Student: The target is the medium/long-chain acyl-CoA thioesterase YigI: MDMTELGRQVLASQPFSVKLGAELLRLEDGEAELKLPLTRDLLQQHGYAHGGVVSYLADNALTFAGGSALGPDVLTAEFKINYMKGARGEALLARAHTLNSGRRMAVVQCTVYAIQNSGEEVPCAVAQGTIVTRT

The starting nanobody, numbered sequentially, is: EVKLVESGGGLVQPGGSLRLSCAASGSTSRLFLMGWYRQTPGKQRDLVADILIGGYAKYGDSVKGRFTISRDNTKNTVYLQMNSLKPEDTAVYYCYGLDGRLKKYWGQGTQVTVSS

Structure prediction before any mutation:
Amino acid sequence: MDMTELGRQVLASQPFSVKLGAELLRLEDGEAELKLPLTRDLLQQHGYAHGGVVSYLADNALTFAGGSALGPDVLTAEFKINYMKGARGEALLARAHTLNSGRRMAVVQCTVYAIQNSGEEVPCAVAQGTIVTRT
Amino acid sequence: EVKLVESGGGLVQPGGSLRLSCAASGSTSRLFLMGWYRQTPGKQRDLVADILIGGYAKYGDSVKGRFTISRDNTKNTVYLQMNSLKPEDTAVYYCYGLDGRLKKYWGQGTQVTVSS
């Protein structure tokens, strides 16, 4: 079983992620890519992706990336997000990579993009967080 | 070192039931994933079912609806309830485990034979 296959199984085990329709595109060596198709249910009142949805995707991407560095039994201890731009498009894409990892802790960075019909990726948020082993 | 010990295999008639158990022993913490693969002579091992530590189960297509996997994390034990058994289910069943560092563990296997 490879890392991405295990990651997809973990994602499928998360009821909230299943409800939202998140997809794991890549998981390897401290890096993760998650995609979330934007449906009407995920929008805020002005037609942009809800900030909670953007932060969900960043949080989960940070956790997956940190988990690929530390092992799969991890949690987000904390993260900060900066919403740089309203997110509008076909989908959100979060790309996360581990900046540093030790035995029990990883510092991880993530950029969230809005994917356009053309395939263009427009950065809409950046995040950084701390991922820890559960034990 | 973790050791996986299977039990519950045997001979059963078509349409019958068996329950397999696999206990993990050793000084390690709980396994992140536990499950079952099976192998017939001359073929590769196929996934039967596995289950994450949180209880999320996955099944191979040929056993879905007939087999149920469960685990007891306090005993580090995984169970496979096999119902509506068919001759095609005849195989050696191997317990499989994955720890929190992604190290793989295999049991020695237990024979299941479905024959009239």

Tutor: All structures and binding effects here are computed estimates, which experiments would have to confirm.

Student: In the binder's CDR2, Leu52 packs against target Gln9 and Val10, and Lys58 touches and hydrogen-bonds to that Gln9. With Leu52 to Tyr and Lys58 to Thr, would binding stay the same?

Tutor: No, predicted binding falls sharply, with no reliable pose. Tyrosine may crowd the target helix, but either mutation could be responsible.

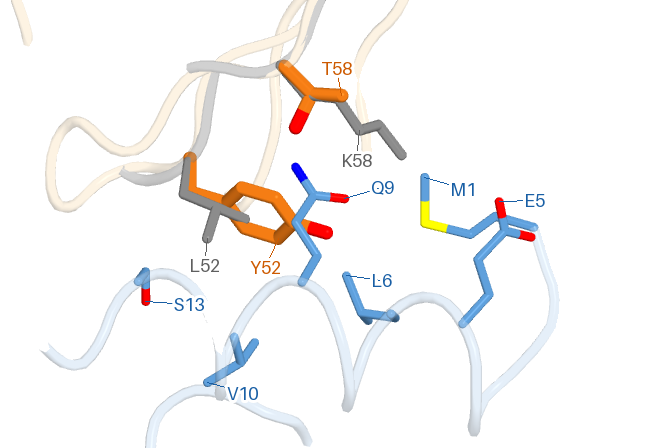
Leu52 to Tyr and Lys58 to Thr, overlaid on the earlier pose near target Gln9 and Val10, with old side chains gray, new ones orange and target residues blue. Each close-up shows one of several predicted models, with close polar atoms joined by dashes; the description keeps to bonds found in a majority of the models.

Student: Binder Phe32, in CDR1, contacts target Leu6, Val10, Pro72 and Asp73. Does Phe32 to Asp give a stronger or weaker binder?

Tutor: A much weaker one, computationally, with no trustworthy placement. A carboxylate probably suits neither the hydrophobic patch nor the negative Asp73.

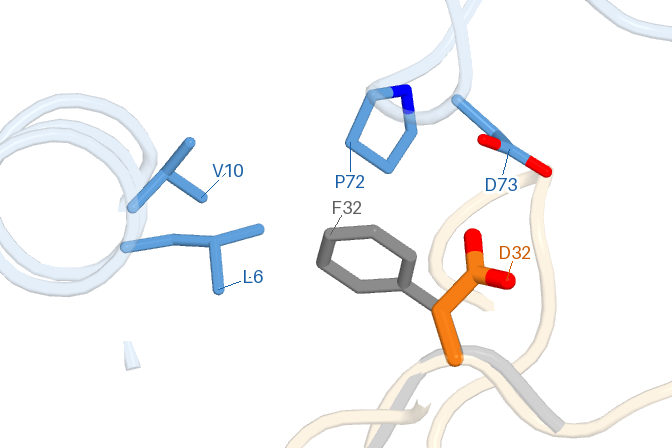
Phe32 to Asp, overlaid on the earlier pose by target Leu6 and Asp73.

Student: Does Phe32 to Ile, at that same patch, make association less stable?

Tutor: Yes, far less in the prediction, and the pose is uncertain. Hydrophobicity alone seems insufficient; the ring may be needed to span helix and loop.

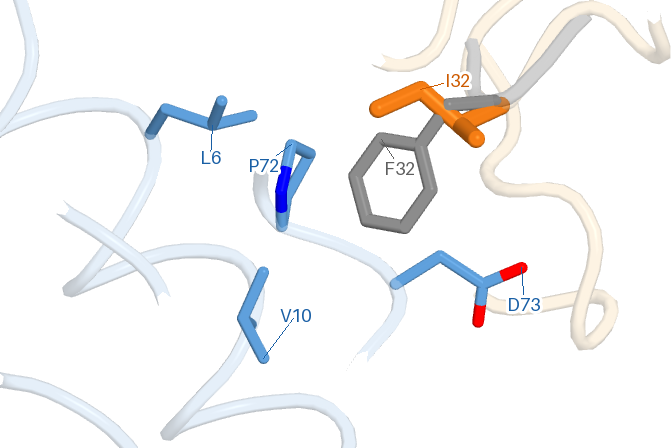
Phe32 to Ile, overlaid on the earlier pose by target Val10 and Pro72.

Student: Binder Tyr56, in CDR2, lies against target Gln9, Ala12 and Ser13. Is Tyr56 to His worth synthesizing for tighter binding?

Tutor: No, it is predicted to bind worse, without a dependable pose. The smaller ring may cover less of the helix.

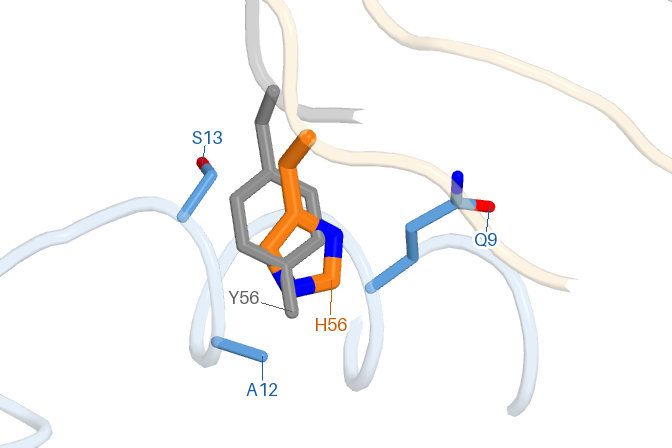
Tyr56 to His beside target Gln9, Ala12 and Ser13.

Student: In the binder's CDR3, Leu98 packs against target Leu6, and Gly100 grazes target Gly71 and Pro72. True or false: Leu98 to Ile with Gly100 to Asn favors binding.

Tutor: True, as modelled, and this design becomes the incumbent. Ile98 only brushes target Met1, while Asn100 meets target Gly71 and Asp73, hydrogen-bonding to the latter's backbone. Binder Lys104 gains a hydrogen bond to Met1's backbone. These bonds may help, though neither mutation is isolated.

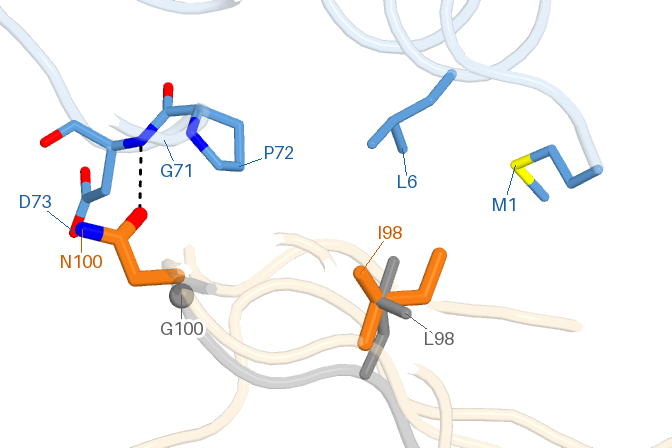
Leu98 to Ile and Gly100 to Asn near target Met1, Leu6 and Asp73.

Student: What is the impact of Tyr56 to Asn, at target Gln9, Ala12 and Ser13?

Tutor: Predicted binding drops steeply, with no settled pose. Like histidine, asparagine probably lacks the breadth to cover that surface.

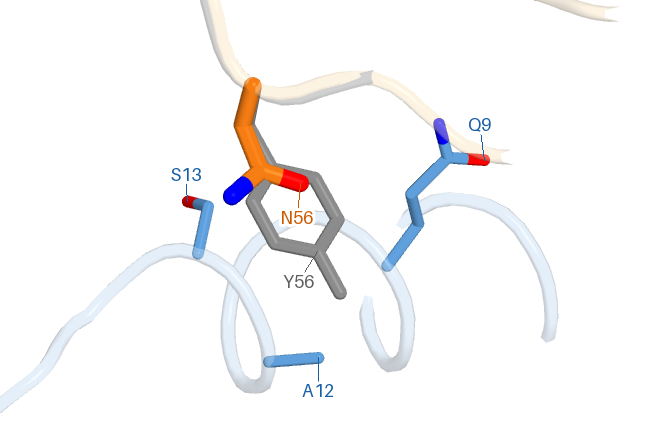
Tyr56 to Asn, overlaid on the earlier pose by target Gln9, Ala12 and Ser13.

Student: Binder Arg101, in CDR3, lightly touches target Leu70 and Arg103. With only Arg101 to Gln, would binding hold steady?

Tutor: No, computed binding decreases greatly and the pose is unreliable. Such light contacts don't explain the loss.

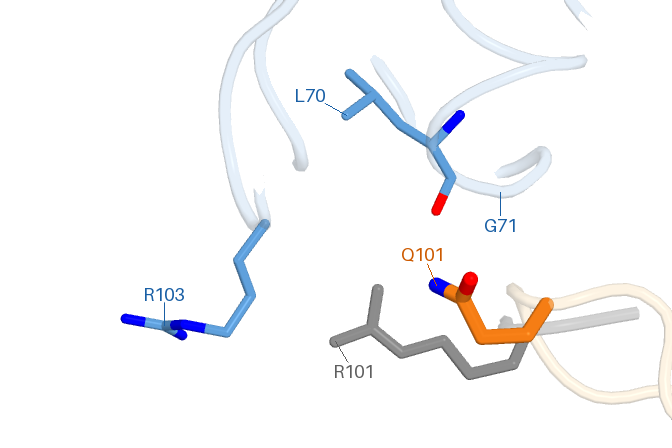
Arg101 to Gln, overlaid on the earlier pose near target Leu70 and Arg103.

Student: Binder Arg30, in CDR1, sits near the similarly charged target Arg134, and binder Asn100 holds target Gly71 and Asp73. Is Arg30 to Lys with Asn100 to Tyr stronger or weaker?

Tutor: Far weaker, by prediction, with no clear placement. Lysine keeps the positive charge, and tyrosine may not reproduce asparagine's hydrogen bond; their effects can't be separated.

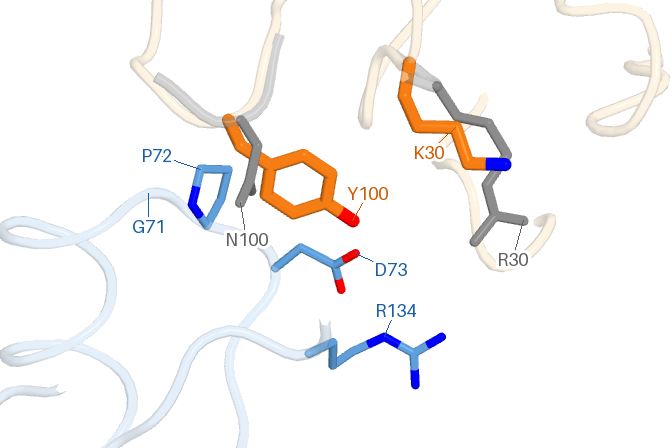
Arg30 to Lys and Asn100 to Tyr, overlaid on the earlier pose near target Arg134 and Asp73.

Student: Binder Leu52 rests on target Gln9 and Val10, and Lys104 bonds to target Met1's backbone. Does Leu52 to Arg with Lys104 to Arg destabilize association?

Tutor: Yes, severely in the model, leaving no credible pose. A charge against Val10 may be costly, though the Lys104 mutation could contribute.

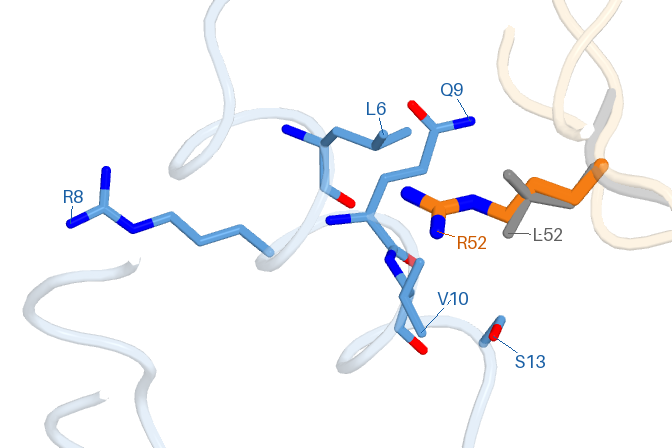
Leu52 to Arg, overlaid on the earlier pose by target Gln9 and Val10.

Student: Binder Phe32 covers its patch around target Leu6, and Leu102, in CDR3, contacts target Pro72. Is Phe32 to Tyr with Leu102 to Lys worth making?

Tutor: No, expected binding is much worse and the placement is unresolved. Both add polar groups near hydrophobic surface, so either could be at fault.

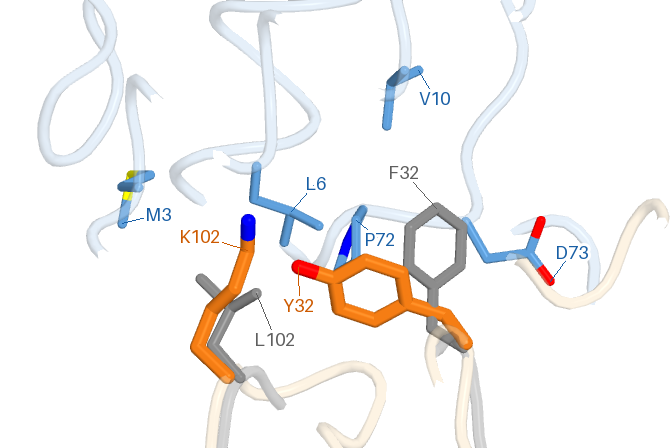
Phe32 to Tyr and Leu102 to Lys, overlaid on the earlier pose near target Leu6 and Pro72.

Student: Binder Asp50, in CDR2, hydrogen-bonds to target Gln9, and Leu102 still sits on target Pro72. True or false: Asp50 to Asn with Leu102 to Ser favors binding.

Tutor: True, according to the prediction, making this the incumbent. Asn50 keeps the bond, Ser102 merely skims target Gly71 and Pro72, and binder Arg101 gains a hydrogen bond to target Arg103's backbone. That bond or the removed charge may help, but neither mutation can take sole credit.

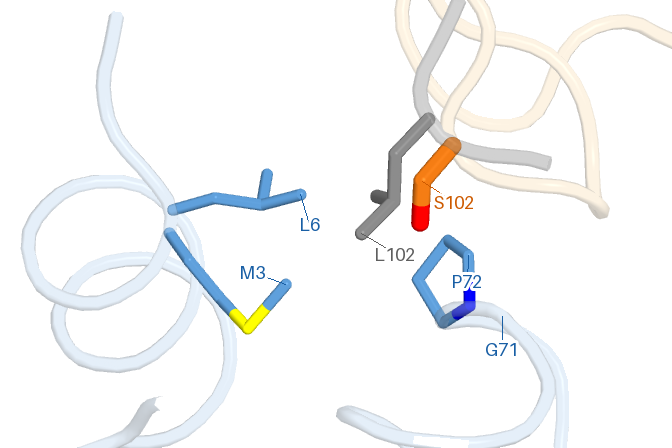
Leu102 to Ser near target Gly71 and Pro72.

Student: How does Phe32 to Asn, at target Leu6, Val10, Pro72 and Asp73, affect binding strength?

Tutor: It is computed to fall heavily, with no convincing pose. Asparagine is neutral, so losing the ring, rather than just adding charge, seems to be the problem.

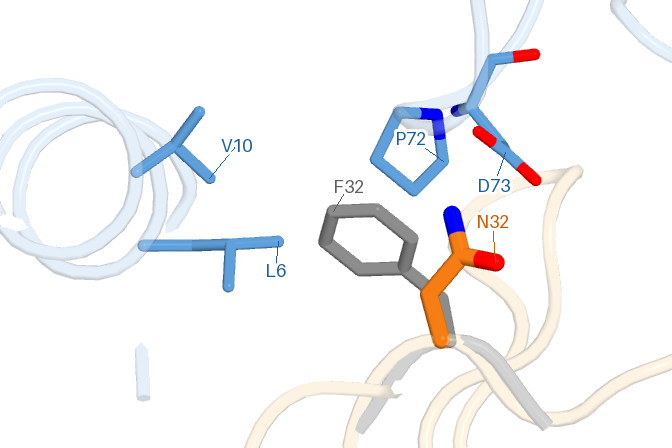
Phe32 to Asn, overlaid on the earlier pose by target Leu6 and Val10.

Student: Binder Lys58 now only packs against target Gln9. Arg101 touches target Arg103 and bonds to its backbone despite their like charges. Would Lys58 to Thr with Arg101 to Met leave binding unchanged?

Tutor: No, predicted binding decreases. Thr58 hydrogen-bonds to Gln9, but Met101 just grazes target Leu70. Losing the backbone bond may matter, although both mutations are in play.

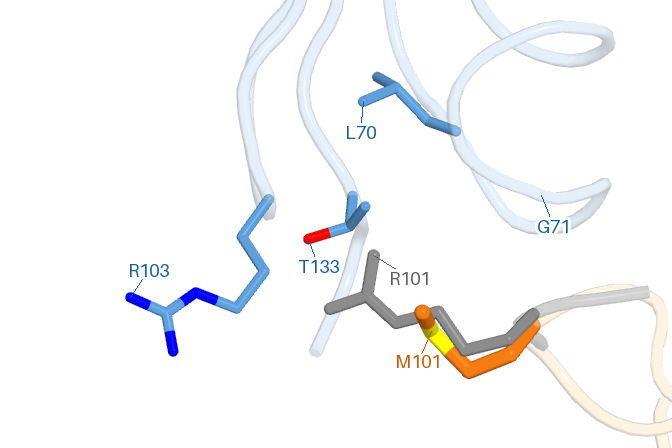
Arg101 to Met near target Leu70 and Arg103.

Student: Binder Leu52 and Tyr56 together cover target Gln9, Val10, Ala12 and Ser13. Is Leu52 to Ile with Tyr56 to Gln stronger or weaker?

Tutor: Much weaker as modelled, and no pose is secure. Losing the tyrosine again is a plausible cause, though isoleucine's different branching could also hurt.

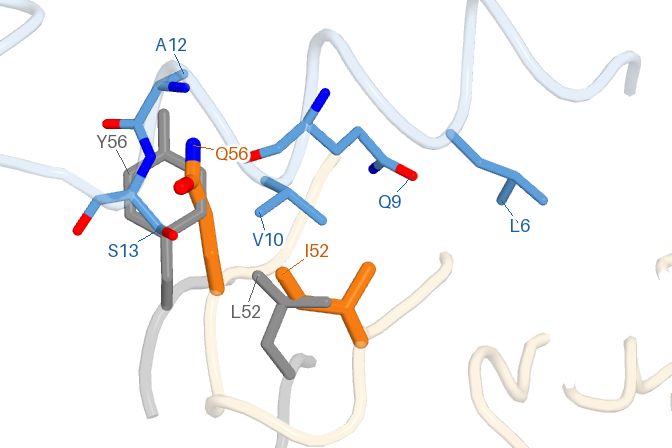
Leu52 to Ile and Tyr56 to Gln, overlaid on the earlier pose along target Gln9 to Ser13.

Student: Binder Arg101 holds target Arg103, while Ser102 skims target Gly71 and Pro72. Does Arg101 to Trp with Ser102 to Arg make association less stable?

Tutor: Yes, predicted stability declines. Arg102 packs against target Met3 and Ser68 and hydrogen-bonds to the backbones of target Gly67 and Ser68, but Trp101 makes no lasting contact. The loss at 101 may outweigh those additions.

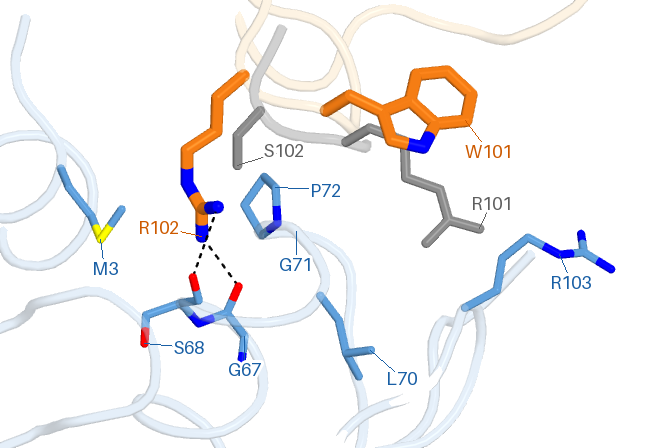
Arg101 to Trp and Ser102 to Arg near target Met3, Ser68 and Arg103.

Student: Is Ser102 to Phe alone, replacing that light touch on target Gly71 and Pro72, worth synthesizing?

Tutor: Yes, it is predicted to bind better and becomes the incumbent. Phe102 nestles against target Met3, Leu6, Ser68, Gly71 and Pro72, probably filling a largely nonpolar space that serine leaves open.

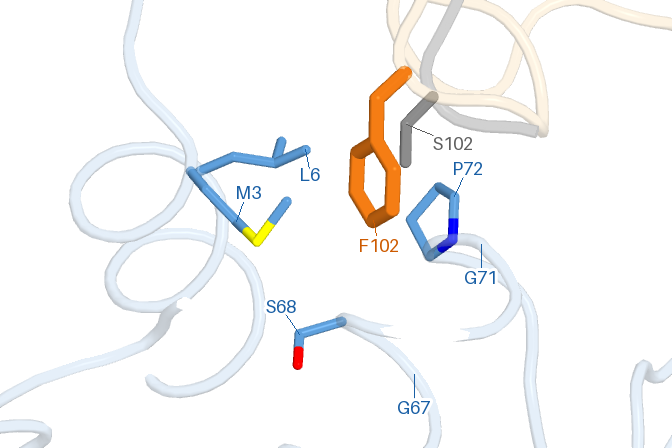
Ser102 to Phe among target Met3, Leu6, Ser68, Gly71 and Pro72.

Student: Which design is best overall?

Tutor: This last one, with a confident interface and far better predicted binding than the start. It carries Asp50 to Asn, Leu98 to Ile, Gly100 to Asn and, by way of serine, Leu102 to Phe.

Its sequence is: EVKLVESGGGLVQPGGSLRLSCAASGSTSRLFLMGWYRQTPGKQRDLVANILIGGYAKYGDSVKGRFTISRDNTKNTVYLQMNSLKPEDTAVYYCYGIDNRFKKYWGQGTQVTVSS

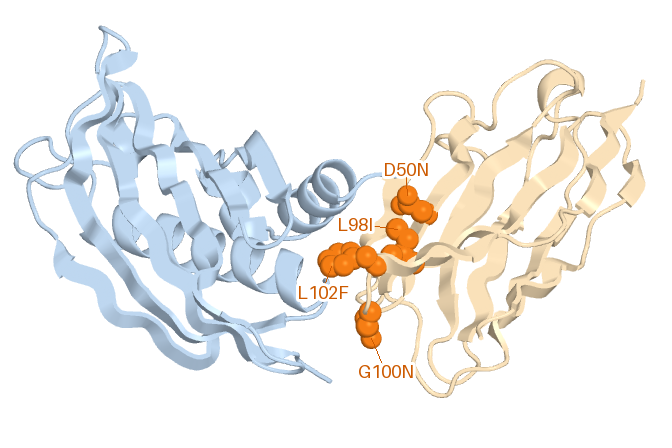
The final complex, with the target pale blue, the binder pale orange and the changed side chains as orange spheres.

Student: So what does this target want from a binder?

Tutor: The predictions favor phenylalanines at binder positions 32 and 102, bridging the target's N-terminal helix and its loop around Pro72. Along that helix, they favor Tyr56 over target Ala12 and Ser13, with Asn50 hydrogen-bonding to target Gln9. Leu52 against target Val10 looks worth keeping, though it is only ever mutated alongside another residue.

Binder Arg101 and Lys104 supply long hydrogen-bond donors, finally reaching the backbones of target Leu70 and Met1. Ile98 and Asn100 arrive as a pair and are not among the final model's main contacts, so their roles are less certain.

The predictions disfavor small polar or branched residues at 32, smaller polar ones at 56, and replacing Arg101, even though it sits near a like charge.